# Reading an arginine-rich surface with a nanobody

The target is a DUF6634 family protein from the bacterium *Thioclava*, and the binder is a nanobody. The site poses a mixed chemical problem. Several arginines stand along its strands, asking for negative charge, while aromatic and aliphatic side chains between them ask for a snug, greasy fit. A good binder must serve both demands at once.

Every structure and every effect described here is computed, not measured: plausible, but unverified.

Target sequence: MAETRGVFEIVSFEDWIISLSTSTPSIEDLADAPLLQRWCPIKESGVPFVFGQVSGHPHLREGARIRTSPLMNMQPAKGWTRSCNRFYKLGERDDGFLAELRKDGRLAPSAHRLDPFY

Starting binder sequence: QVQLQESGGGLVQAGSSLRLACAATGSLSSLDYAGWYRQAPGKQRGMVAIIASDGSTRYADSVKGRFTISRDNAKNTVYLQMNSLKPEDTATYYCHAGDDYIYSEDDGRGEYWGQGTQVTVSS

In silico complex, binder last:
């Protein structure tokens, strides 16, 4: 049962996968896609994202620590996700990486709004 | 740098329609995503609609079937058509655009927000 946006918002990846399955990548799409390592799923105001360390991104430096744009599809078992902007390949999950960077003062102040979920 | 300016808000009666526009300066390329968020007093800002770079859309359950997000890349503008407005749609509506957000003090890339436009729906 989904709750309204009021105080609580509940999102599951199964709902996302089902509603967004039309965006399945080709072999070529994945070959060109950037890789997120040390990634974890997060949310901001109920909207799901992936946090991770990226390589092969068309616009960003190797190893940049990012939050993706909002997720449109999430297929961790298949090793990929789709944000509003692009496909990403998924490497090793690391739910502690964001907290590690926050502890070290390596995140901009706006990162305090990020919430892990699963 | 992208700057976003919303327009089209106002006071309307329940059942009315409004069309919000968000004009962008800078580059809102076909690879950028855009969206509309809203915030009512005492509540957290929440997603209303998003449009991905490939044109696919996502809506909050509360607005599905009533609101339509669209994009005119030639005009660098994102629209929200709001039909069958209800009092619970009353909020400040914010245009949002961006790409991946880099979490560092040195990075100017990220997400962009407009200043907001008020929509008030009376019964």
């Amino acid at each position: 049962m989904a709750e309204t946006r009021g105080v609580f918002e509940i999102v599951s990846f199964e709902d996302w996968i089902i509603s967004l399955s039309t965006s399945t990548p080709s072999i070529e799409d994945l070959a060109d896609a950037p890789l997120l390592q040390r990634w974890c799923p997060i949310k901001e105001s109920g909207v799901p994202f992936v946090f991770g360390q990226v390589s092969g991104h068309p616009h960003l430096r190797e190893g940049a620590r990012i939050r993706t744009s909002p997720l449109m599809n999430m297929q961790p078992a298949k090793g990929w996700t789709r944000s509003c902007n692009r496909f990403y390949k998924l490497g090793e999950r690391d739910d502690g990486f964001l907290a590690e960077l926050r502890k070290d003062g390596r995140l901009a102040p706006s990162a305090h709004r990020l919430d892990p979920f699963y | 740098q992208v700057q976003l300016q919303e327009s089209g808000g106002g006071l309307v009666q329940a059942g009315s329609s409004l069309r919000l526009a968000c004009a962008a300066t800078g580059s809102l390329s076909s690879l950028d995503y855009a969206g509309w968020y809203r915030q009512a007093p005492g509540k957290q800002r929440g997603m209303v609609a998003i449009i991905a770079s490939d044109g696919s859309t996502r809506y909050a359950d509360s607005v599905k079937g009533r609101f339509t997000i669209s994009r005119d890349n030639a005009k660098n503008t994102v629209y929200l058509q709001m039909n069958s407005l209800k009092p619970e749609d009353t909020a400040t509506y914010y245009c949002h655009a961006g790409d991946d957000y880099i979490y560092s003090e040195d990075d100017g890339r990220g997400e962009y927000w407009g200043q907001g436009t008020q929509v008030t729906v009376s019964s």

Numbering simply runs along each chain. In the starting model, the binder's Asp54 forms a salt bridge with the target's Arg82, Asp100 with Arg86, and Glu111 with Arg67. Tyr33, Ile50 and Ala52 cover a patch around the target's Pro70, Met72 and Cys84. This design is the first reference. Each variant is compared with the current reference, and replaces it only if its predicted binding is stronger.

## Y33F/I50V

In the reference, Tyr33 lies against the target's Ser69, Pro70 and Cys84, and Ile50 rests on Pro70. When you put Y33F/I50V into the binder, predicted affinity for the target falls. The reference stays. Phe33 keeps all three neighbors, but Val50 makes only slight contact with Met72 and Cys84. The smaller valine probably fills the patch less well, though the lost tyrosine hydroxyl may also matter.

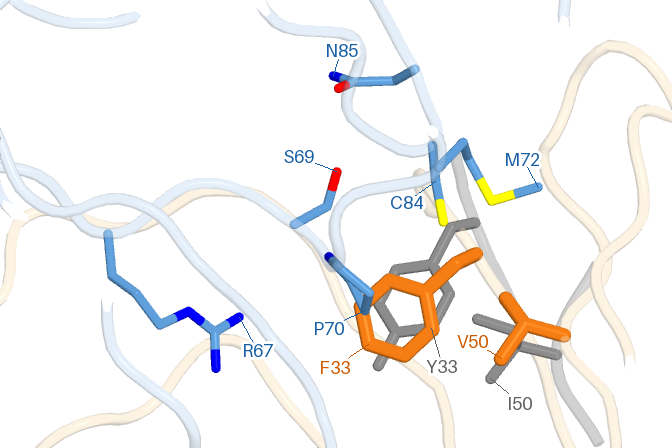
Y33F and I50V near target residues Ser69, Pro70, Met72 and Cys84, with the old side chains gray, the new ones orange and the target's blue. These views use one predicted model apiece and draw its polar contacts as dashes; some don't hold up in repeat predictions, and the text doesn't count them.

## L31T/S53T/D54R/D100G

Leu31 has no lasting contact. Ser53 hydrogen-bonds to the target's Arg82 and around Cys84, Asp54 bridges Arg82, and Asp100 bridges Arg86 while hydrogen-bonding to His57 and Tyr88. Predicted call for L31T/S53T/D54R/D100G: it greatly reduces binding. The reference stays. The model finds no reliable placement for this variant, so there are no new contacts to read. A likely factor is charge, since two acids that face arginines are gone and one has become an arginine itself.

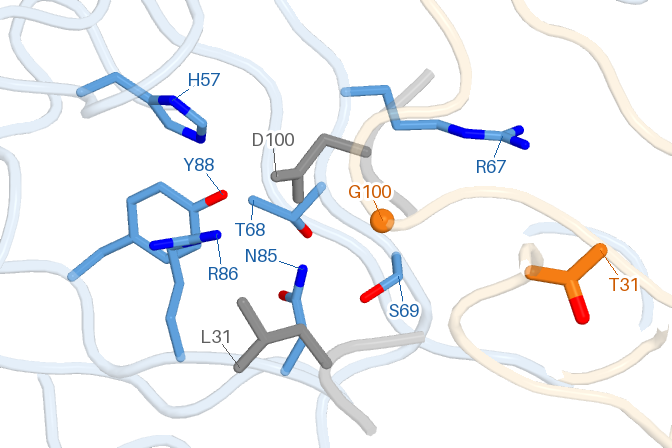
L31T and D100G near target residues His57, Ser69, Arg86 and Tyr88.

## L31M/D32R/R58E/D99R

Arg58 lies against the target's Trp16 and Pro48. Asp32 and Asp99 make only slight contacts, and Leu31 none that last. L31M/D32R/R58E/D99R is predicted to render the binder less potent than the reference, which stays. Arg32 now reaches His59 and Asn85, and Glu58 hydrogen-bonds to Ser21, while Met31 and Arg99 add little. The binder also shifts: Trp113 gains Val47, but Met47 loses it, and Ile50 loses Pro70. The local gains seem not to repay those losses, and no single substitution can be blamed.

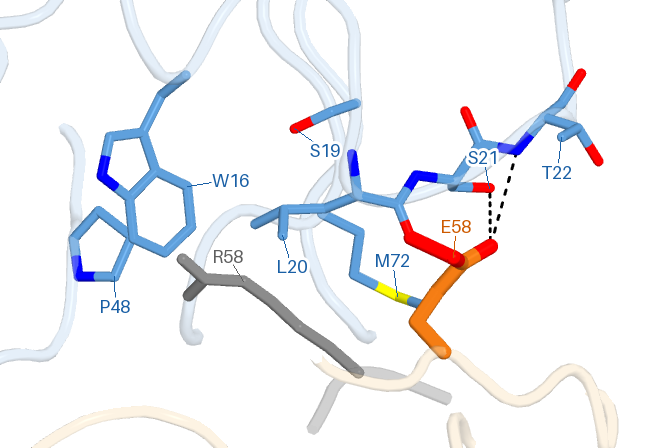
R58E near target residues Trp16, Ser21, Pro48 and Met72.

## L31H/A52I/D54E/D100Q

Ala52 nestles against the target's Met72 and Cys84, while Asp54 and Asp100 hold Arg82 and Arg86. Leu31 is still idle. Bearing L31H/A52I/D54E/D100Q, the binder is predicted to bind the target much less strongly. The reference stays. Again the model gives no trustworthy placement. Glutamine is polar but uncharged, so it cannot replace the salt bridge of Asp100, which may be part of the cause.

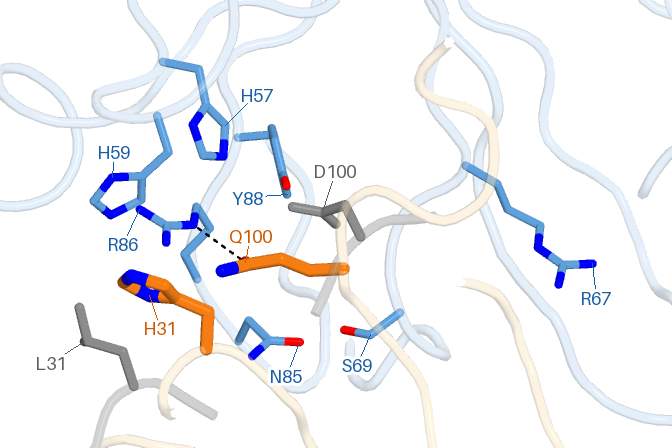
L31H and D100Q near target residues His57, Asn85, Arg86 and Tyr88.

## D32K/E105D

Asp32 only grazes the target's Asn85, and Glu105 has no lasting contact. Introduce D32K/E105D and what you get is a predicted improvement in binding. Both substitutions are carried forward in a new reference. Lys32 lies against Asn85. Asp105 forms salt bridges with Arg61 and Arg65, and its side chain also hydrogen-bonds to the backbone of Arg65. Glu111 gives up its bridge to Arg67. The shorter acid probably suits this arginine pair, although Lys32 arrived with it.

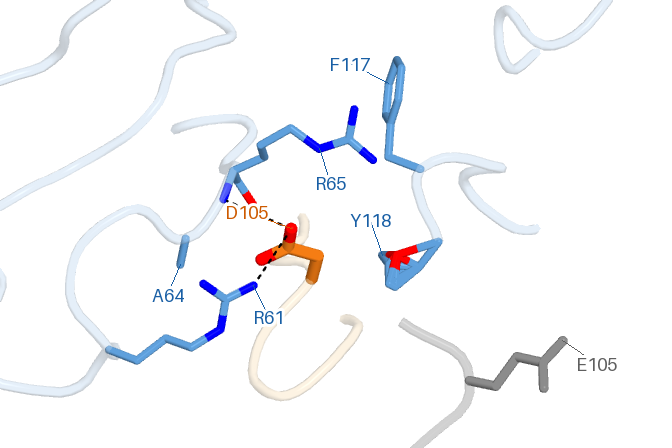
E105D near target residues Arg61, Ala64 and Arg65.

## A52I/S104Y/D107F/E111M

Ala52 touches the target's Met72 and Cys84, and Ser104 touches Leu60 and Ile66. Asp107 merely brushes Leu60, and Glu111 is free. When you put A52I/S104Y/D107F/E111M into the binder, predicted affinity falls steeply. The reference stays. The binder sits differently: Ile52 moves to Asn85, Tyr104 spreads over Arg65, Phe97, Leu101 and Arg106, Phe107 meets Phe51, and Met111 meets Phe49. These contacts look generous and do not explain the decline.

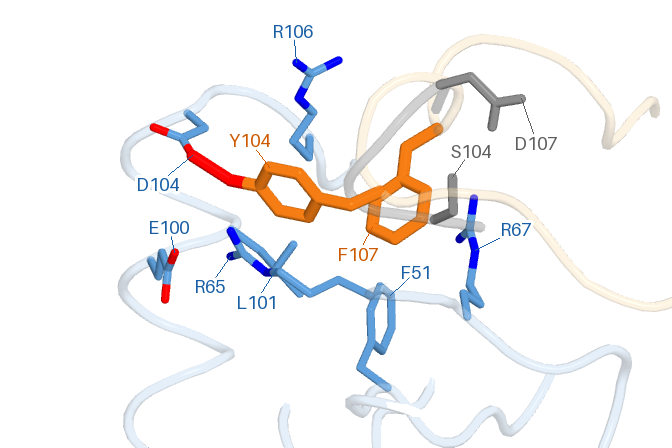
S104Y and D107F near target residues Phe51, Arg65, Leu101 and Arg106.

## K32T/I102M

Lys32 lies against the target's Asn85. Ile102 covers Phe49 and Arg67 and pairs with Arg67 through backbone hydrogen bonding. A look at K32T/I102M gives this predicted call: it reduces binding. The reference stays. Thr32 hardly reaches Asn85. Met102 keeps the backbone pairing but trades Phe49 for Thr68 and Ser69. Lost contact at both positions may explain the result, and the two cannot be separated.

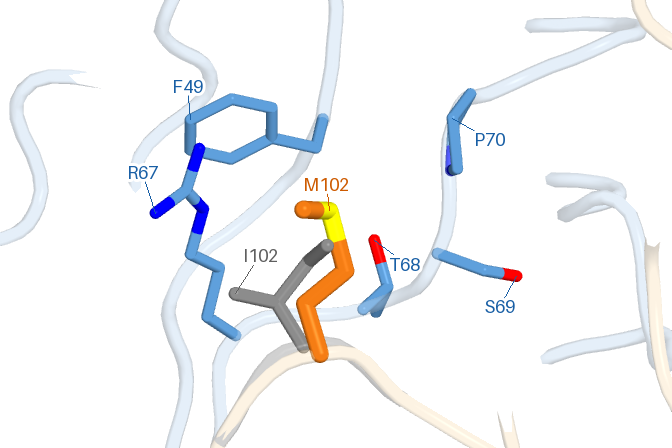
I102M near target residues Phe49, Arg67, Thr68 and Ser69.

## A52G/R58Y/D100N/D106Q

Ala52 touches Met72 and Cys84 on the target, and Arg58 touches Leu20, Pro48 and Met72. Asp100 bridges Arg86, and Asp106 hydrogen-bonds to the backbone of Arg61. A52G/R58Y/D100N/D106Q is predicted to leave the binder far less potent than the reference, which stays. In a different pose, Gly52 and Asn100 make only faint contacts, Tyr58 meets Ser21, Met72 and Cys84, and Gln106 bonds to the target's Arg106 through its backbone. Replacing two acids with neutral amides likely wastes the target's positive charge.

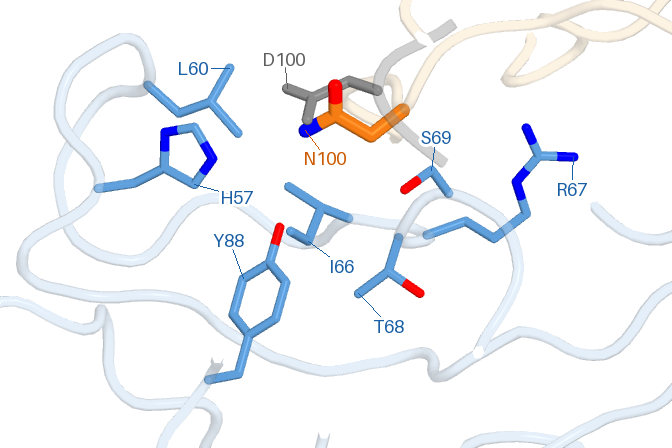
D100N near target residues His57, Arg67, Ser69 and Tyr88.

## K32D/R58K/D100N/D105E

Here Lys32 touches the target's Asn85, Arg58 covers Leu20, Pro48 and Met72, Asp100 bridges Arg86, and Asp105 bridges Arg61 and Arg65. Bearing K32D/R58K/D100N/D105E, the binder is predicted to bind much less strongly. The reference stays. Asp32 hydrogen-bonds to Asn85 and Lys58 to Ser19, and Glu111 regains Arg67. But Asn100 touches nothing lastingly, and Glu105 keeps only Arg61. Lost salt bridges at 100 and 105 are a plausible cause.

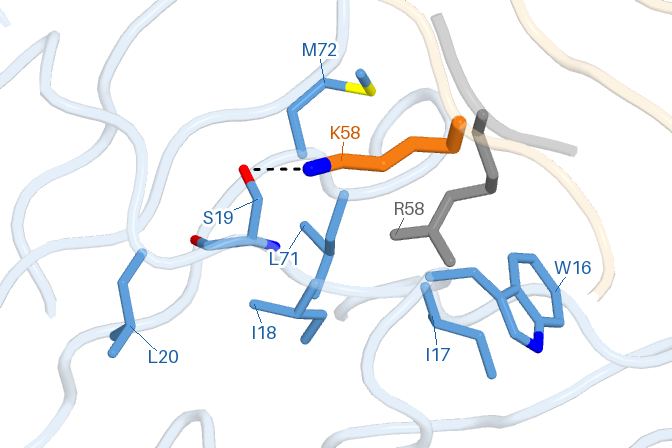
R58K near target residues Trp16, Ser19, Leu20 and Met72.

## Y33S/E111N

Tyr33 still covers the target's Ser69, Pro70 and Cys84, while Glu111 has no lasting partner. Introduce Y33S/E111N and what you get is a large predicted decline in binding. The reference stays. Ser33 keeps Cys84 and hydrogen-bonds to Asn85, but leaves Ser69 and Pro70. Asn111 only grazes Arg67. The binder shifts, and its framework loses its hold on Ser45. Serine has no aromatic ring to cover the patch, which probably contributes.

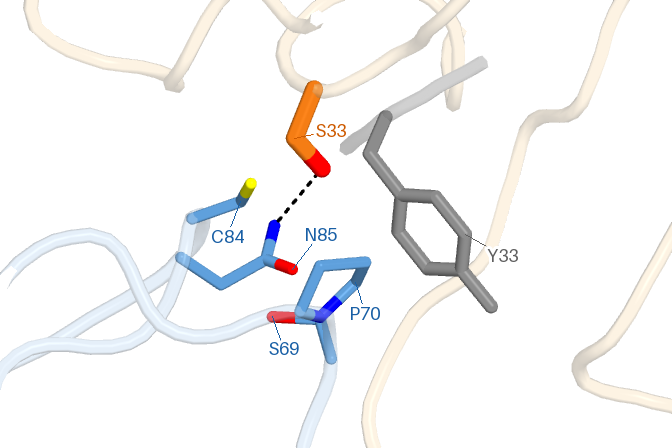
Y33S near target residues Ser69, Pro70, Cys84 and Asn85.

## A52Y/R58Y/D105W/D106Y

Ala52 sits by the target's Met72 and Cys84, and Arg58 by Leu20, Pro48 and Met72. Asp105 bridges Arg61 and Arg65, and Asp106 holds the backbone of Arg61. When you put A52Y/R58Y/D105W/D106Y into the binder, predicted affinity falls sharply. The reference stays. No dependable placement emerges. Tryptophan and tyrosine carry no negative charge to offer the arginines, a likely part of the problem.

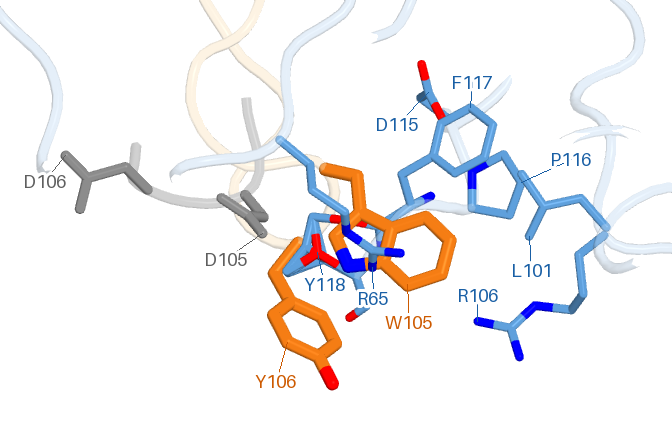
D105W and D106Y near target residues Arg65, Leu101, Arg106 and Phe117.

## D105S/D106N

The same two acids, Asp105 and Asp106, hold the target's Arg61 and Arg65 in the reference. For D105S/D106N, the predicted call is that it strongly reduces binding. The reference stays. Ser105 only brushes Ala108, and Asn106 has no lasting contact. With nothing else substituted, this points to the acidic pair as important, probably through charge, but does not say which acid matters more.

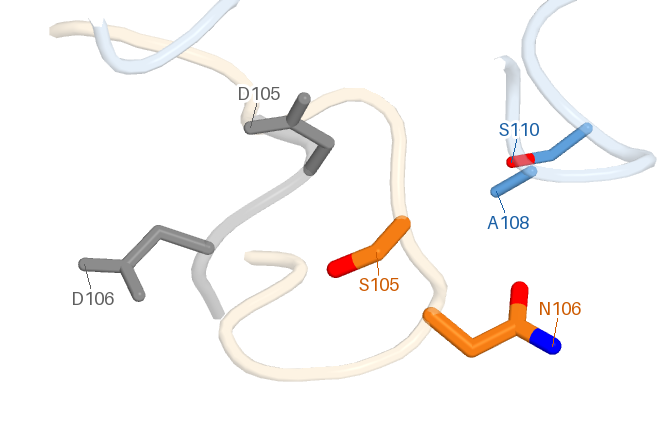
D105S and D106N near target residues Ala108 and Ser110.

## K32E/S56T/D105E/R109D

Lys32 touches the target's Asn85, and Asp105 bridges Arg61 and Arg65. Ser56 and Arg109 make only faint contacts. K32E/S56T/D105E/R109D is predicted to make the binder far less potent than the reference, which stays. Glu105 keeps both salt bridges but loses its hydrogen bonds to Arg65. Glu32 barely meets Asn85, Thr56 reaches Met72, Asp109 bridges Arg5, and Glu111 bridges Arg67. The framework lets go of Ser45. Added salt bridges evidently do not guarantee a gain, and the contacts leave the cause open.

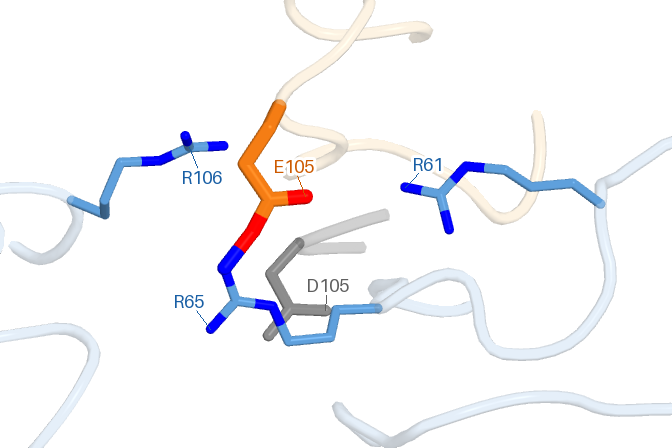
D105E near target residues Arg61, Arg65 and Arg106.

## D54E/R58N/D100T/D105E

Asp54, Asp100 and Asp105 engage the target's arginines, and Arg58 covers Leu20, Pro48 and Met72. Bearing D54E/R58N/D100T/D105E, the binder is predicted to bind much less strongly. The reference stays. Glu54 still bridges Arg82, and Glu105 still bridges Arg61 and Arg65. Asn58 holds only Leu20, and Thr100 has no lasting contact. Neutral threonine cannot bridge Arg86, which may be one reason.

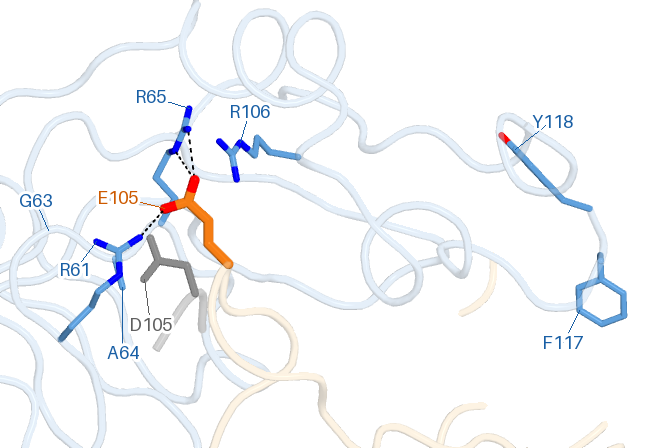
D105E near target residues Arg61, Ala64, Arg65 and Arg106.

## T57I/D99K/Y101D/S104V

Tyr101 touches the target's His57, Leu60 and Thr68, and Ser104 touches Leu60 and Ile66. Thr57 and Asp99 make only slight contacts. Introduce T57I/D99K/Y101D/S104V and what you get is a predicted improvement in binding. All four substitutions are carried forward in a new reference. Asp101 bridges Arg86 and hydrogen-bonds to His57, Tyr88 and the backbone of Ser69. Val104 covers Phe51, Ile66 and neighboring arginines. Lys99 bonds to Asn85 through its backbone, and Ile57 still adds little. A second acid near Arg86 and a greasier residue at 104 are the likely contributors, though neither is tested alone.

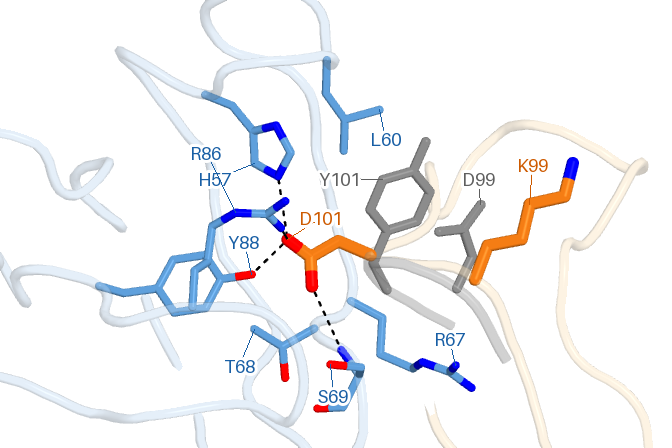
D99K and Y101D near target residues His57, Ser69, Arg86 and Tyr88.

## R58E/K99L/D101Y/V104T

Arg58 covers the target's Leu20 and Met72, Lys99 bonds to Asn85, Asp101 bridges Arg86, and Val104 covers Phe51 and Ile66. When you put R58E/K99L/D101Y/V104T into the binder, predicted affinity falls. The reference stays. Glu58 keeps only Met72, Leu99 makes faint contacts, and Tyr101 turns to Leu60 and Ile66. Thr104 keeps Phe51 and Ile66. Ser53 loses its bonds to Cys84. Losing the charge of Asp101 beside Arg86 is a plausible cause, among several.

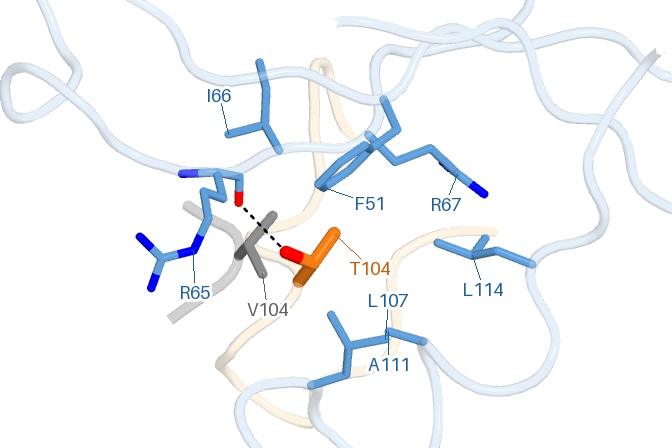
V104T near target residues Phe51, Arg65, Ile66 and Arg67.

## The best design

The best design is the reference carrying D32K, E105D, T57I, D99K, Y101D and S104V. Its predicted binding is far stronger than that of the starting binder.

Final binder sequence: QVQLQESGGGLVQAGSSLRLACAATGSLSSLKYAGWYRQAPGKQRGMVAIIASDGSIRYADSVKGRFTISRDNAKNTVYLQMNSLKPEDTATYYCHAGKDDIYVDDDGRGEYWGQGTQVTVSS

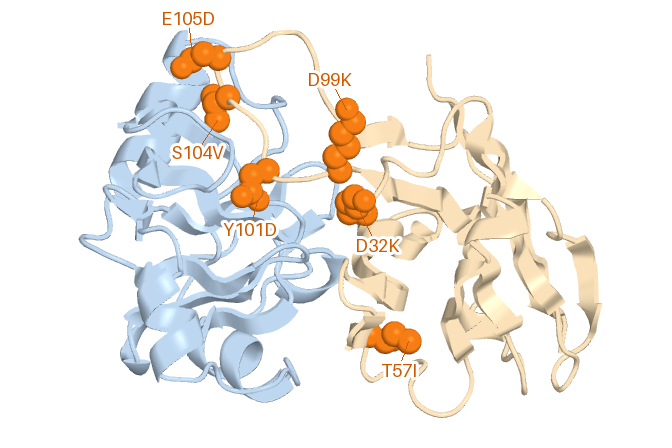
The whole final complex, with the target pale blue, the binder pale orange and the side chains that differ from the start shown as orange spheres.

## What this target wants from a binder

The predictions favor acids facing the arginines. Aspartate looks best at 105, near Arg65: glutamate, serine and tryptophan appear there only in weaker designs. Position 100 also favors aspartate, since glycine, glutamine, asparagine and threonine all accompany large predicted losses, though never alone. Aspartate at 101 adds a second partner for Arg86. At 54, an acid matches Arg82. Glutamate can keep that bridge, but its own effect is unresolved.

Between the charges, the predictions favor close-fitting side chains: tyrosine at 33, isoleucine at 50 and 102, small alanine at 52, and valine at 104. Arginine at 58 outlasts every replacement tried, and lysine at 32 is the best seen there, but these substitutions came in groups, so each preference is tentative.

What to avoid is neutralizing the acids at 100, 101 and 105, or forcing bulk in at 52. Be wary, too, of counting contacts: several variants gain new ones and are still predicted to bind less well.